Side-chain recognition between a nanobody and the Obg OCT domain

The target is the OCT domain of the GTPase Obg from Mesoplasma florum: RLEEDEEDIQIINKGNGRWEVAGDTIYKIYQKFPITTDDNLLLFNEKLKKSGVYDMLRERGVGAGDIVKVFEYELEWMD

The starting binder is a 118-residue nanobody: QVQLQESGGGLVQAGGSLRLSCAGSGRTSRIIVMAWFRQAPGKEREFVSSIRTSDDSTVYRDSVKGRFTIARDNAANAVYLQMNSLKPEDTAVYYCAAQARGVLNPYWGQGTQVTVSS

Modelled complex:
């Protein structure tokens, strides 16, 4: 049985409404859509959703107003 | 929070035109990009066009360049998609999206159906 790259997505709950998202899958998405431009942020986030990261965050209890760190960027989660 | 409401979809003959509208409400002052995506049955949702709110610069999917025009009305917190020379391949549900500064997940509308018949 071949596993998908689920191991390459790391969700870290730092407490106090702060989260970190990392892993090879996230890095690969960033390489295609570097979030240094506003246009790429939207496309990056669409790919991030398709990778399952949003579902993983929801399953772990992310809430509105929490801060999710992706690389050096701190981004607010909105419901 | 931001809410997006699309309108303007419908049935049109190939070669025809439609103008889609997306009205934004709520905390729209932090919106940095507004965009249109579309999804045909059985296919992945795909990017169509975007407009940056800071300078109105635009991006288009190659297959719609020269036929579609995105524009926005800052005073109305609205974005429009003028679709000319429509083809059956443009048939899809069109979704409005908005990206807010400092926010991870974008806001999405409910979609509006565009059907292009030959």
């Amino acid at each position: 049985r071949l596993e998908e790259d689920e191991e390459d997505i790391q969700i870290i709950n730092k407490g106090n409404g702060r989260w970190e998202v990392a892993g090879d899958t996230i890095y690969k998405i960033y390489q295609k859509f570097p979030i240094t431009t506003d246009d790429n942020l939207l496309l990056f986030n669409e790919k991030l959703k398709k990778s399952g990261v949003y579902d993983m965050l929801r399953e772990r209890g992310v809430g509105a107003g929490d801060i999710v760190k992706v690389f050096e960027y701190e981004l607010e989660w909105m419901d | 929070q931001v809410q997006l409401q699309e309108s303007g979809g419908g049935l049109v003959q190939a070669g025809g035109s439609l103008r889609l509208s997306c009205a934004g409400s709520g905390r729209t002052s932090r919106i940095i990009v507004m965009a249109w995506f579309r999804q045909a049955p059985g296919k992945e949702r795909e990017f169509v066009s975007s407009i940056r709110t800071s300078d109105d610069s635009t991006v288009y999917r190659d297959s719609v360049k020269g036929r579609f025009t995105i524009a926005r009305d800052n005073a109305a917190n609205a974005v429009y998609l003028q679709m000319n020379s429509l083809k059956p391949e443009d048939t899809a549900v069109y979704y409005c999206a908005a990206q807010a500064r400092g926010v991870l997940n974008p806001y999405w509308g409910q979609g509006t159906q565009v059907t292009v018949s030959s």

Residues are numbered sequentially along each chain, not by an antibody scheme. All structures and binding outcomes here are computed, not measured.

The nanobody lies across a helix and a neighbouring strand of the target. In CDR3, L104 sits among target Y54, V68, L75 and W77, while framework residues F37 and F47 cover target L42 and L43. Binder R30 and R52 form salt bridges with target E76 and D39, respectively. Each trial is compared with the baseline, the best design up to that point.

Trial 1. V59F changes a CDR2 residue that grazes target D39. L104P replaces the leucine that rests in the target's hydrophobic pocket and makes backbone hydrogen bonds to N45, Y54 and E76. With both introduced, the predicted verdict is severe impairment. No reliable binding mode emerges. Proline lacks a backbone NH and leucine's reach, making it the likelier culprit, though neither mutation is isolated.

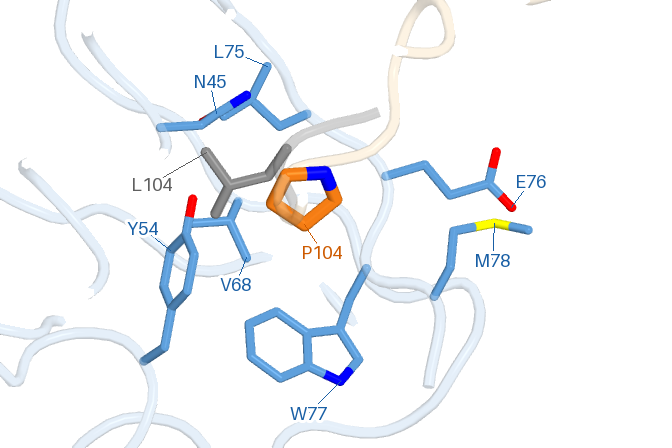
L104P near target N45, Y54, L75 and W77, with the old side chain gray, the new one orange and target residues blue. In every panel, a dashed line is a polar contact in that particular model; a bond that most other predictions lack is treated as absent in the text.

Trial 2. A97V enlarges a residue at the base of CDR3 that only brushes target L42. Put simply, the binder is predicted to stick about as before. Valine also just skims L42, so the added carbons seem to bury little.

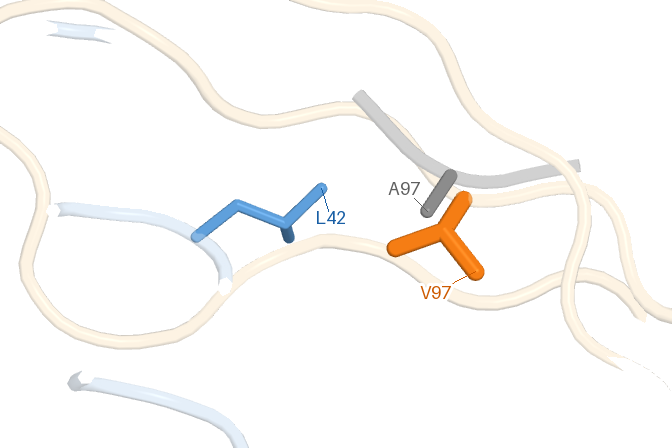
A97V beside target L42.

Trial 3. V103S replaces a CDR3 valine lying against target M78, and L104P again replaces the pocket leucine. The pair sharply lowers predicted affinity. The model finds no dependable placement. Proline is common to this trial and the first, which strengthens the suspicion against it, although serine also gives up nonpolar surface.

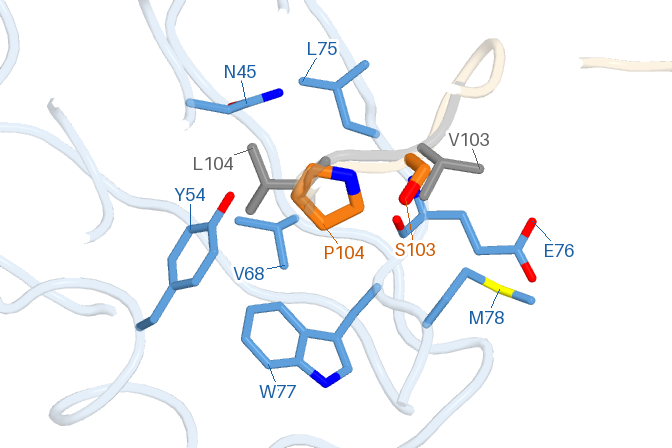
L104P and V103S laid onto the earlier design's pose, with target Y54, L75, W77 and M78.

Trial 4. N105D alters a CDR3 asparagine that rests on target Y54 and W77 and hydrogen-bonds to the M78 backbone. If it is applied, binding is expected to go down. The complex becomes uncertain. Aspartate keeps the shape but loses the side-chain hydrogen-bond donor, and its charge probably suits neither the aromatic rings nor the target's acidic tail.

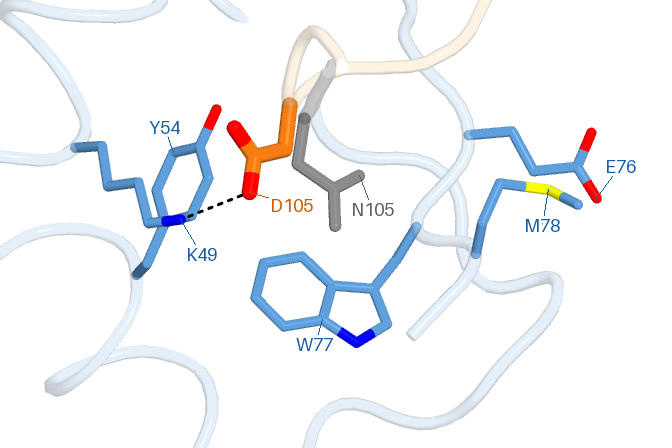
N105D with target K49, Y54, E76, W77 and M78.

Trial 5. V33H changes a CDR1 contact with target D38, R52N replaces the CDR2 arginine paired with target D39, and V59Y enlarges a marginal neighbour of D39. Versus the baseline, this variant is predicted to be much the weaker binder. It has no credible docked position. Lost charge pairing and crowding by the rings are both plausible causes.

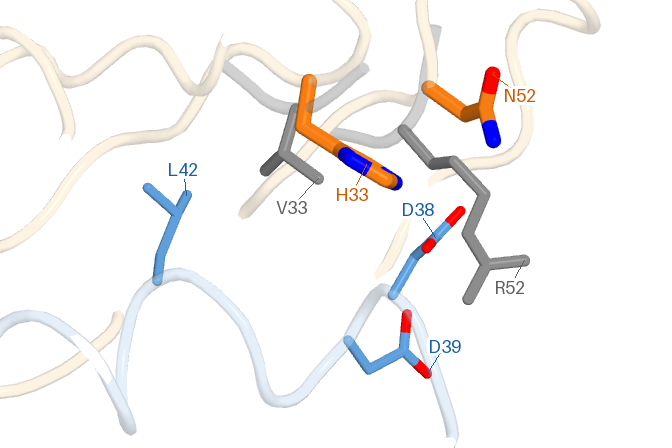
V33H and R52N with target D38, D39 and L42.

Trial 6. V33M lengthens the residue against target D38, S50G trims a CDR2 residue just reaching target D39, and L104R replaces the pocket leucine. The computed verdict is a large impairment. No convincing complex forms. Burying arginine among nonpolar side chains would be costly, though the other mutations may contribute.

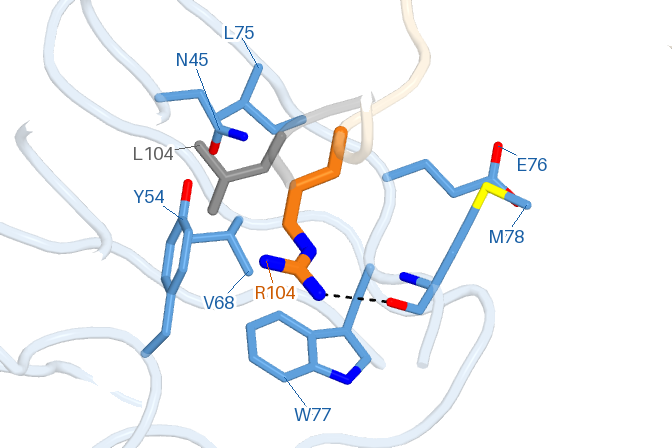
L104R with target Y54, V68, L75 and W77.

Trial 7. V33F alone exchanges the valine against target D38 for an aromatic residue. The binder is predicted to stick less tightly. Its placement is unresolved, perhaps because a broad, rigid ring fits poorly against the start of the target helix.

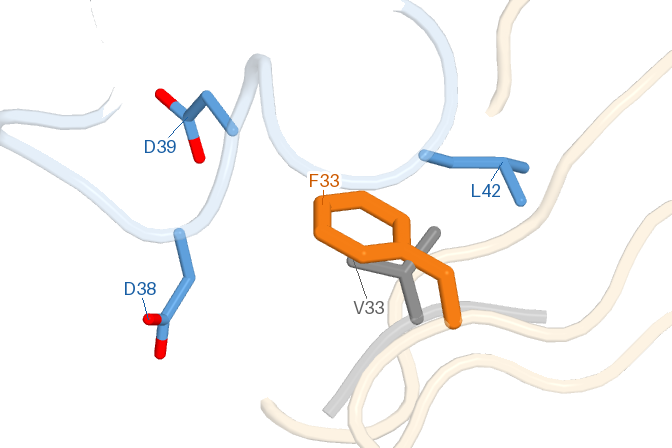
V33F with target D38, D39 and L42.

Trial 8. I32T puts a smaller, polar residue at another CDR1 position touching target D38. This raises predicted affinity, and the variant becomes the baseline. Threonine still meets D38. Binder L104 trades side-chain contact with target Y54 for N45, while hydrogen bonds from binder R45 to target K50 and binder Q99 to target N45 disappear. These contacts do not explain the gain.

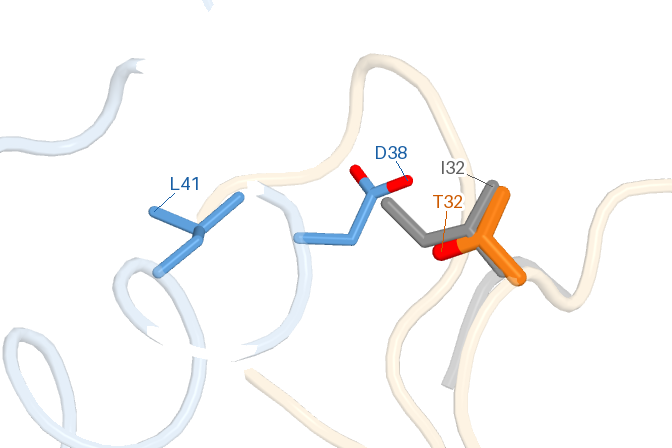
I32T beside target D38 and L41.

Trial 9. R52H replaces the arginine bridged to target D39, and V59K changes the valine at that aspartate's edge. With both applied, modelled binding stays roughly flat, so neither is kept. H52 hardly reaches D39, but K59 takes over the salt bridge. Binder R30 also pairs with target E76, and binder T32 hydrogen-bonds to target D38. The positive charge facing D39 can apparently come from either position.

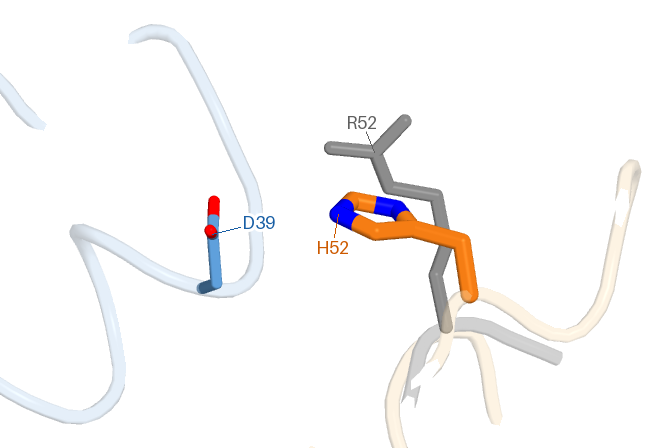
R52H beside target D39.

Trial 10. S29G changes a CDR1 residue without a lasting target contact, T32V changes the one against target D38, and G102S alters a CDR3 glycine whose backbone bonds to target E76. The variant is probably as good a binder as the baseline, by prediction, and is not adopted. G29 remains free, V32 touches D38 and S102 keeps the backbone bond. Preserving these roles may be why little changes.

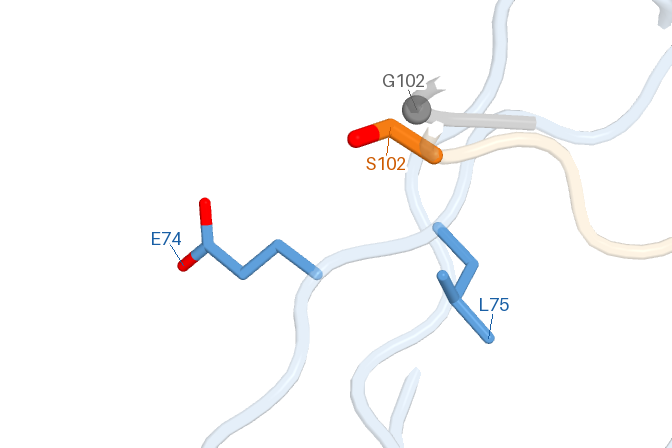
G102S near target E74 and L75.

Trial 11. L104H alone replaces the leucine now surrounded by target N45, L48, V68, L75 and W77. The predicted verdict is major impairment. No trustworthy arrangement is found. With this loop sequence, the pocket presumably loses its aliphatic occupant and is offered a polar ring instead.

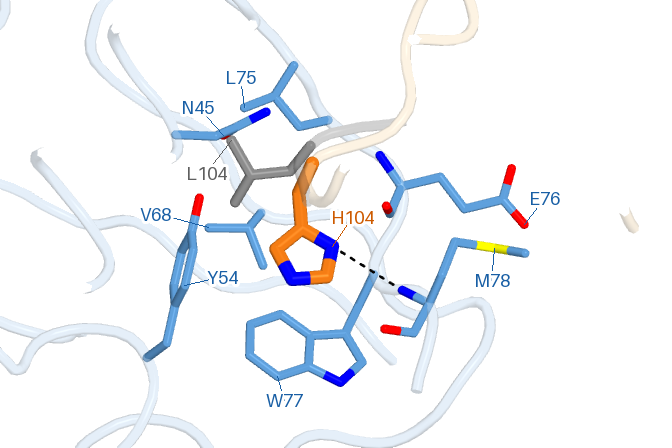
L104H with target N45, V68, L75 and W77.

Trial 12. S57R lengthens a CDR2 residue that has no consistent contact with the target. In the model, the binder sticks about as tightly as before, and the baseline stands. The arginine only grazes target D39, which binder R52 already serves, so the extra charge probably has little to do.

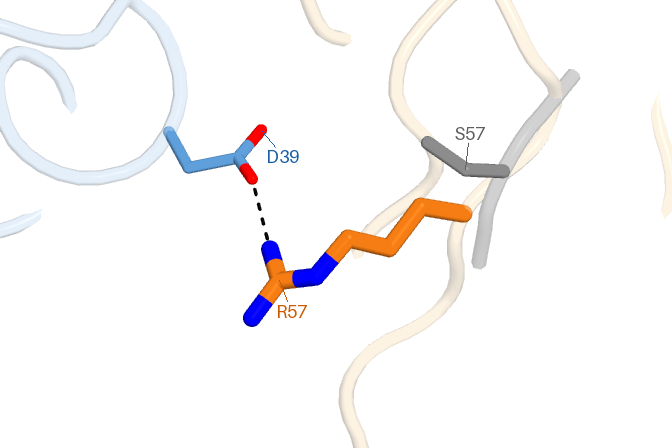
S57R near target D39.

Trial 13. V59H changes the residue skirting target D39, and Q99F replaces a CDR3 glutamine lying on target L41. Together they greatly lower expected affinity. The binder finds no settled position. Phenylalanine may crowd the target helix, but histidine's share of the effect is unknown.

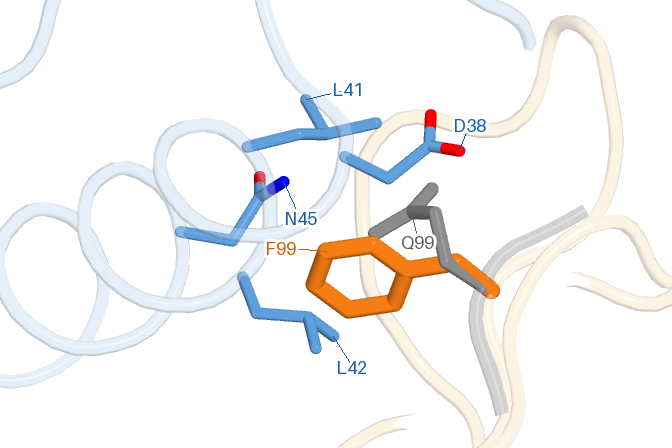
Q99F with target D38, L41, L42 and N45.

Trial 14. T32R changes the contact with target D38. N105I replaces the asparagine that lies on target Y54 and W77 and bonds to M78, and Y107F alters a CDR3 residue at the fringe of M78. Predicted binding stays about level, and none is retained. R32 touches D38 without a salt bridge, I105 keeps the aromatic contacts but loses the hydrogen bond, and F107 settles against M78. Small gains and losses may cancel.

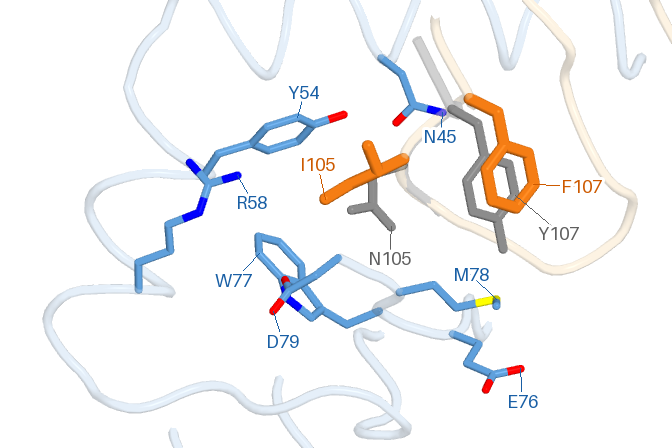
N105I and Y107F with target Y54, W77, M78 and D79.

Trial 15. V103I, L104H and N105L change consecutive CDR3 residues: the valine on target M78, the pocket leucine, and the asparagine on target Y54 and W77. Versus the baseline, this variant is predicted to be far the stronger binder, and it takes over. The pose shifts. I103 now occupies the pocket of target L48, Y54, V68, L75 and W77, pairing its backbone with E76 and M78. H104 moves out onto M78, and L105 meets target K49 and Y54 while its backbone bonds to D79. Binder R30 and A100 also reach M78. Histidine is probably acceptable here, unlike in trial 11, because a neighbour fills the pocket. The credit belongs to the combination.

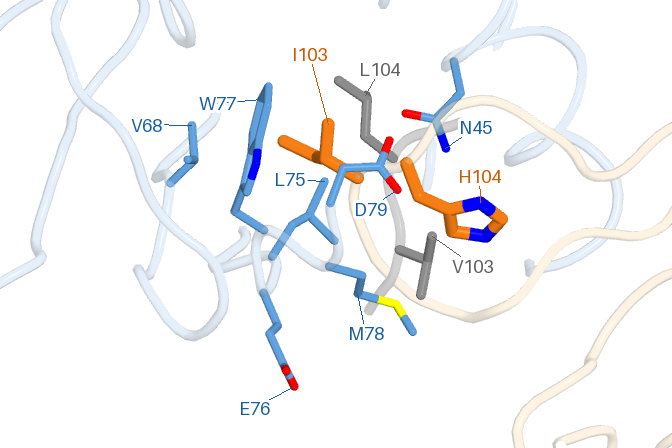
V103I and L104H, with the old binder laid onto the new pose, near target V68, L75, W77 and M78.

Trial 16. T32I restores the original residue against target D38, R52D reverses the charge facing target D39, and G102H enlarges the glycine whose backbone now bonds to target N45. The computed verdict is a steep loss of binding. No clear binding mode remains. Repulsion between binder D52 and target D39 is a likely cause, and histidine may also crowd the loop.

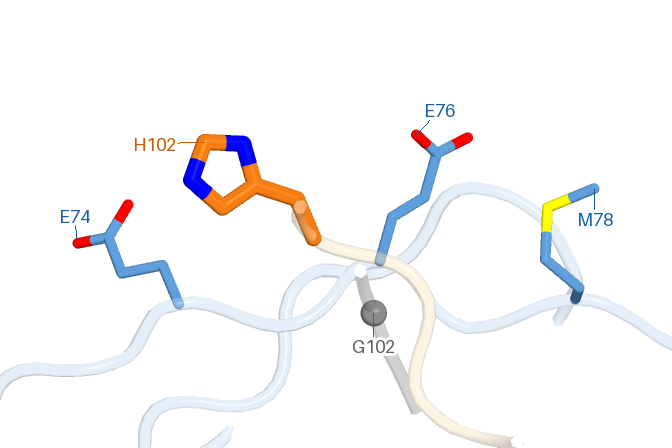
G102H with target E74, E76 and M78.

Trial 17. T32V alone swaps a hydroxyl for a methyl group against target D38. The binder is predicted to stick more tightly, giving a new baseline. Valine keeps the D38 contact, and binder H104 gains a backbone hydrogen bond to target N45. Since this mutation was part of a neutral set in trial 10, its benefit may depend on the shifted pose.

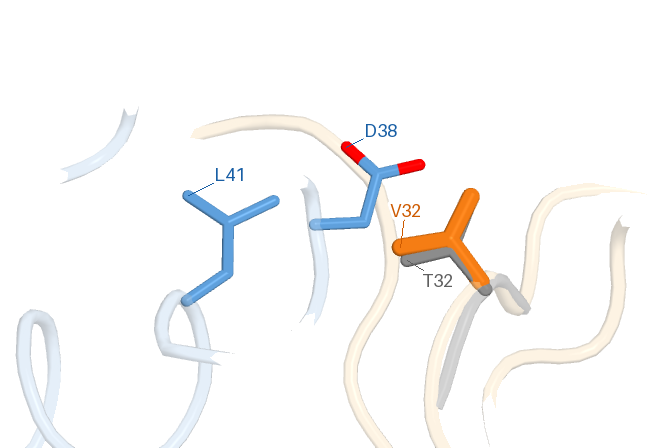
T32V beside target D38 and L41.

Trial 18. V33L extends the residue touching target D38 and D39, and G102A adds a methyl group to the glycine bonded to target N45. The pair raises predicted affinity and is carried forward. L33 rests on D39, while A102 keeps its backbone bond and adds contact with target M78. Binder V59 and R101 now lie against target D39 and L75, respectively. Modest aliphatic growth seems to tighten the fit, though the two contributions cannot be separated.

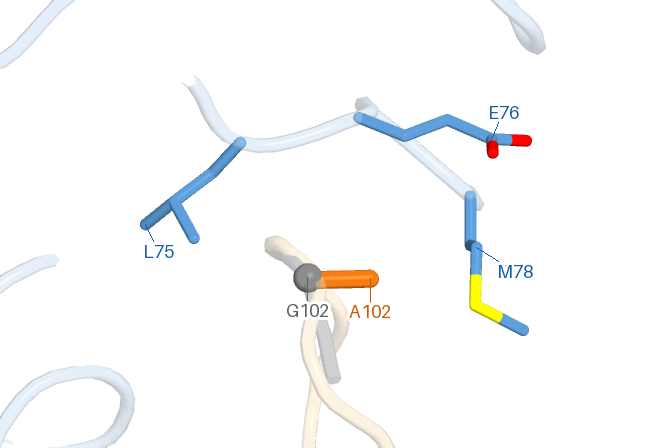
G102A with target L75, E76 and M78.

Trial 19. I103Y replaces the isoleucine seated among target L48, Y54, V68, L75 and W77. If it is applied, binding is expected to fall steeply. Tyrosine keeps the backbone pairing and reaches target V70, but loses Y54. Farther off, binder R52, V59 and Q99 lose packing against target D38, D39 and N45, respectively. The larger, polar-tipped ring probably enters the pocket at the expense of the surrounding fit.

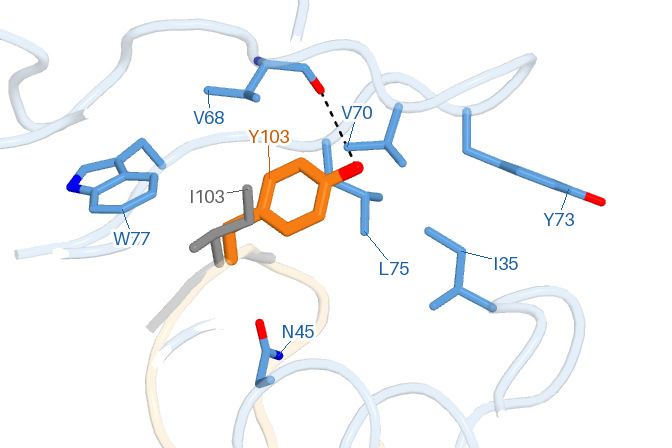
I103Y with target V68, V70, L75 and W77.

The best design is that of trial 18. It carries I32V, V33L, G102A, V103I, L104H and N105L, and is predicted to bind far better than the start, with a confidently modelled interface.

Its sequence is: QVQLQESGGGLVQAGGSLRLSCAGSGRTSRIVLMAWFRQAPGKEREFVSSIRTSDDSTVYRDSVKGRFTIARDNAANAVYLQMNSLKPEDTAVYYCAAQARAIHLPYWGQGTQVTVSS

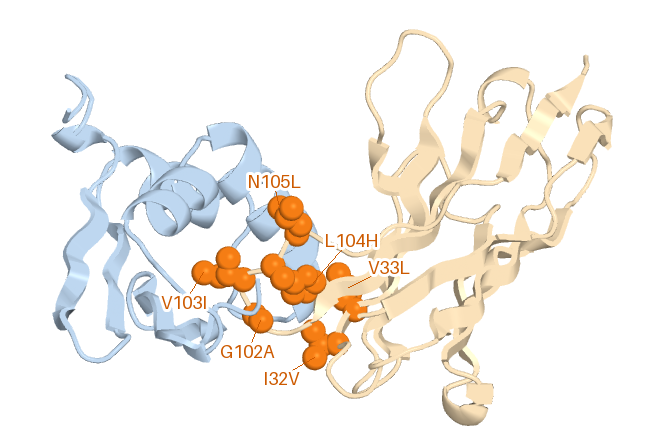
The whole final complex, with the target pale blue, the binder pale orange and side chains that differ from the start as orange spheres.

Above all, the predictions favor a branched aliphatic side chain in the target pocket formed by L48, Y54, V68, L75 and W77. Binder I103 supplies it, and the CDR3 backbone bonds to target N45, E76, M78 and D79. Around this anchor, the favored design places binder A102 and H104 against target M78, and binder L105 against target K49 and Y54. Binder F37, Q99, P106 and W108 cover the target helix around L42.

At the acidic margins, the predictions favor positive partners: binder R52 for target D39, R101 for D38 and R30 for E76. Binder positions 32 and 33 do well with valine and leucine. The predictions disfavor proline or a polar, charged or oversized residue as the pocket occupant, an aromatic ring at binder position 33, and probably any negative charge facing target D39 or the Y54 and W77 patch.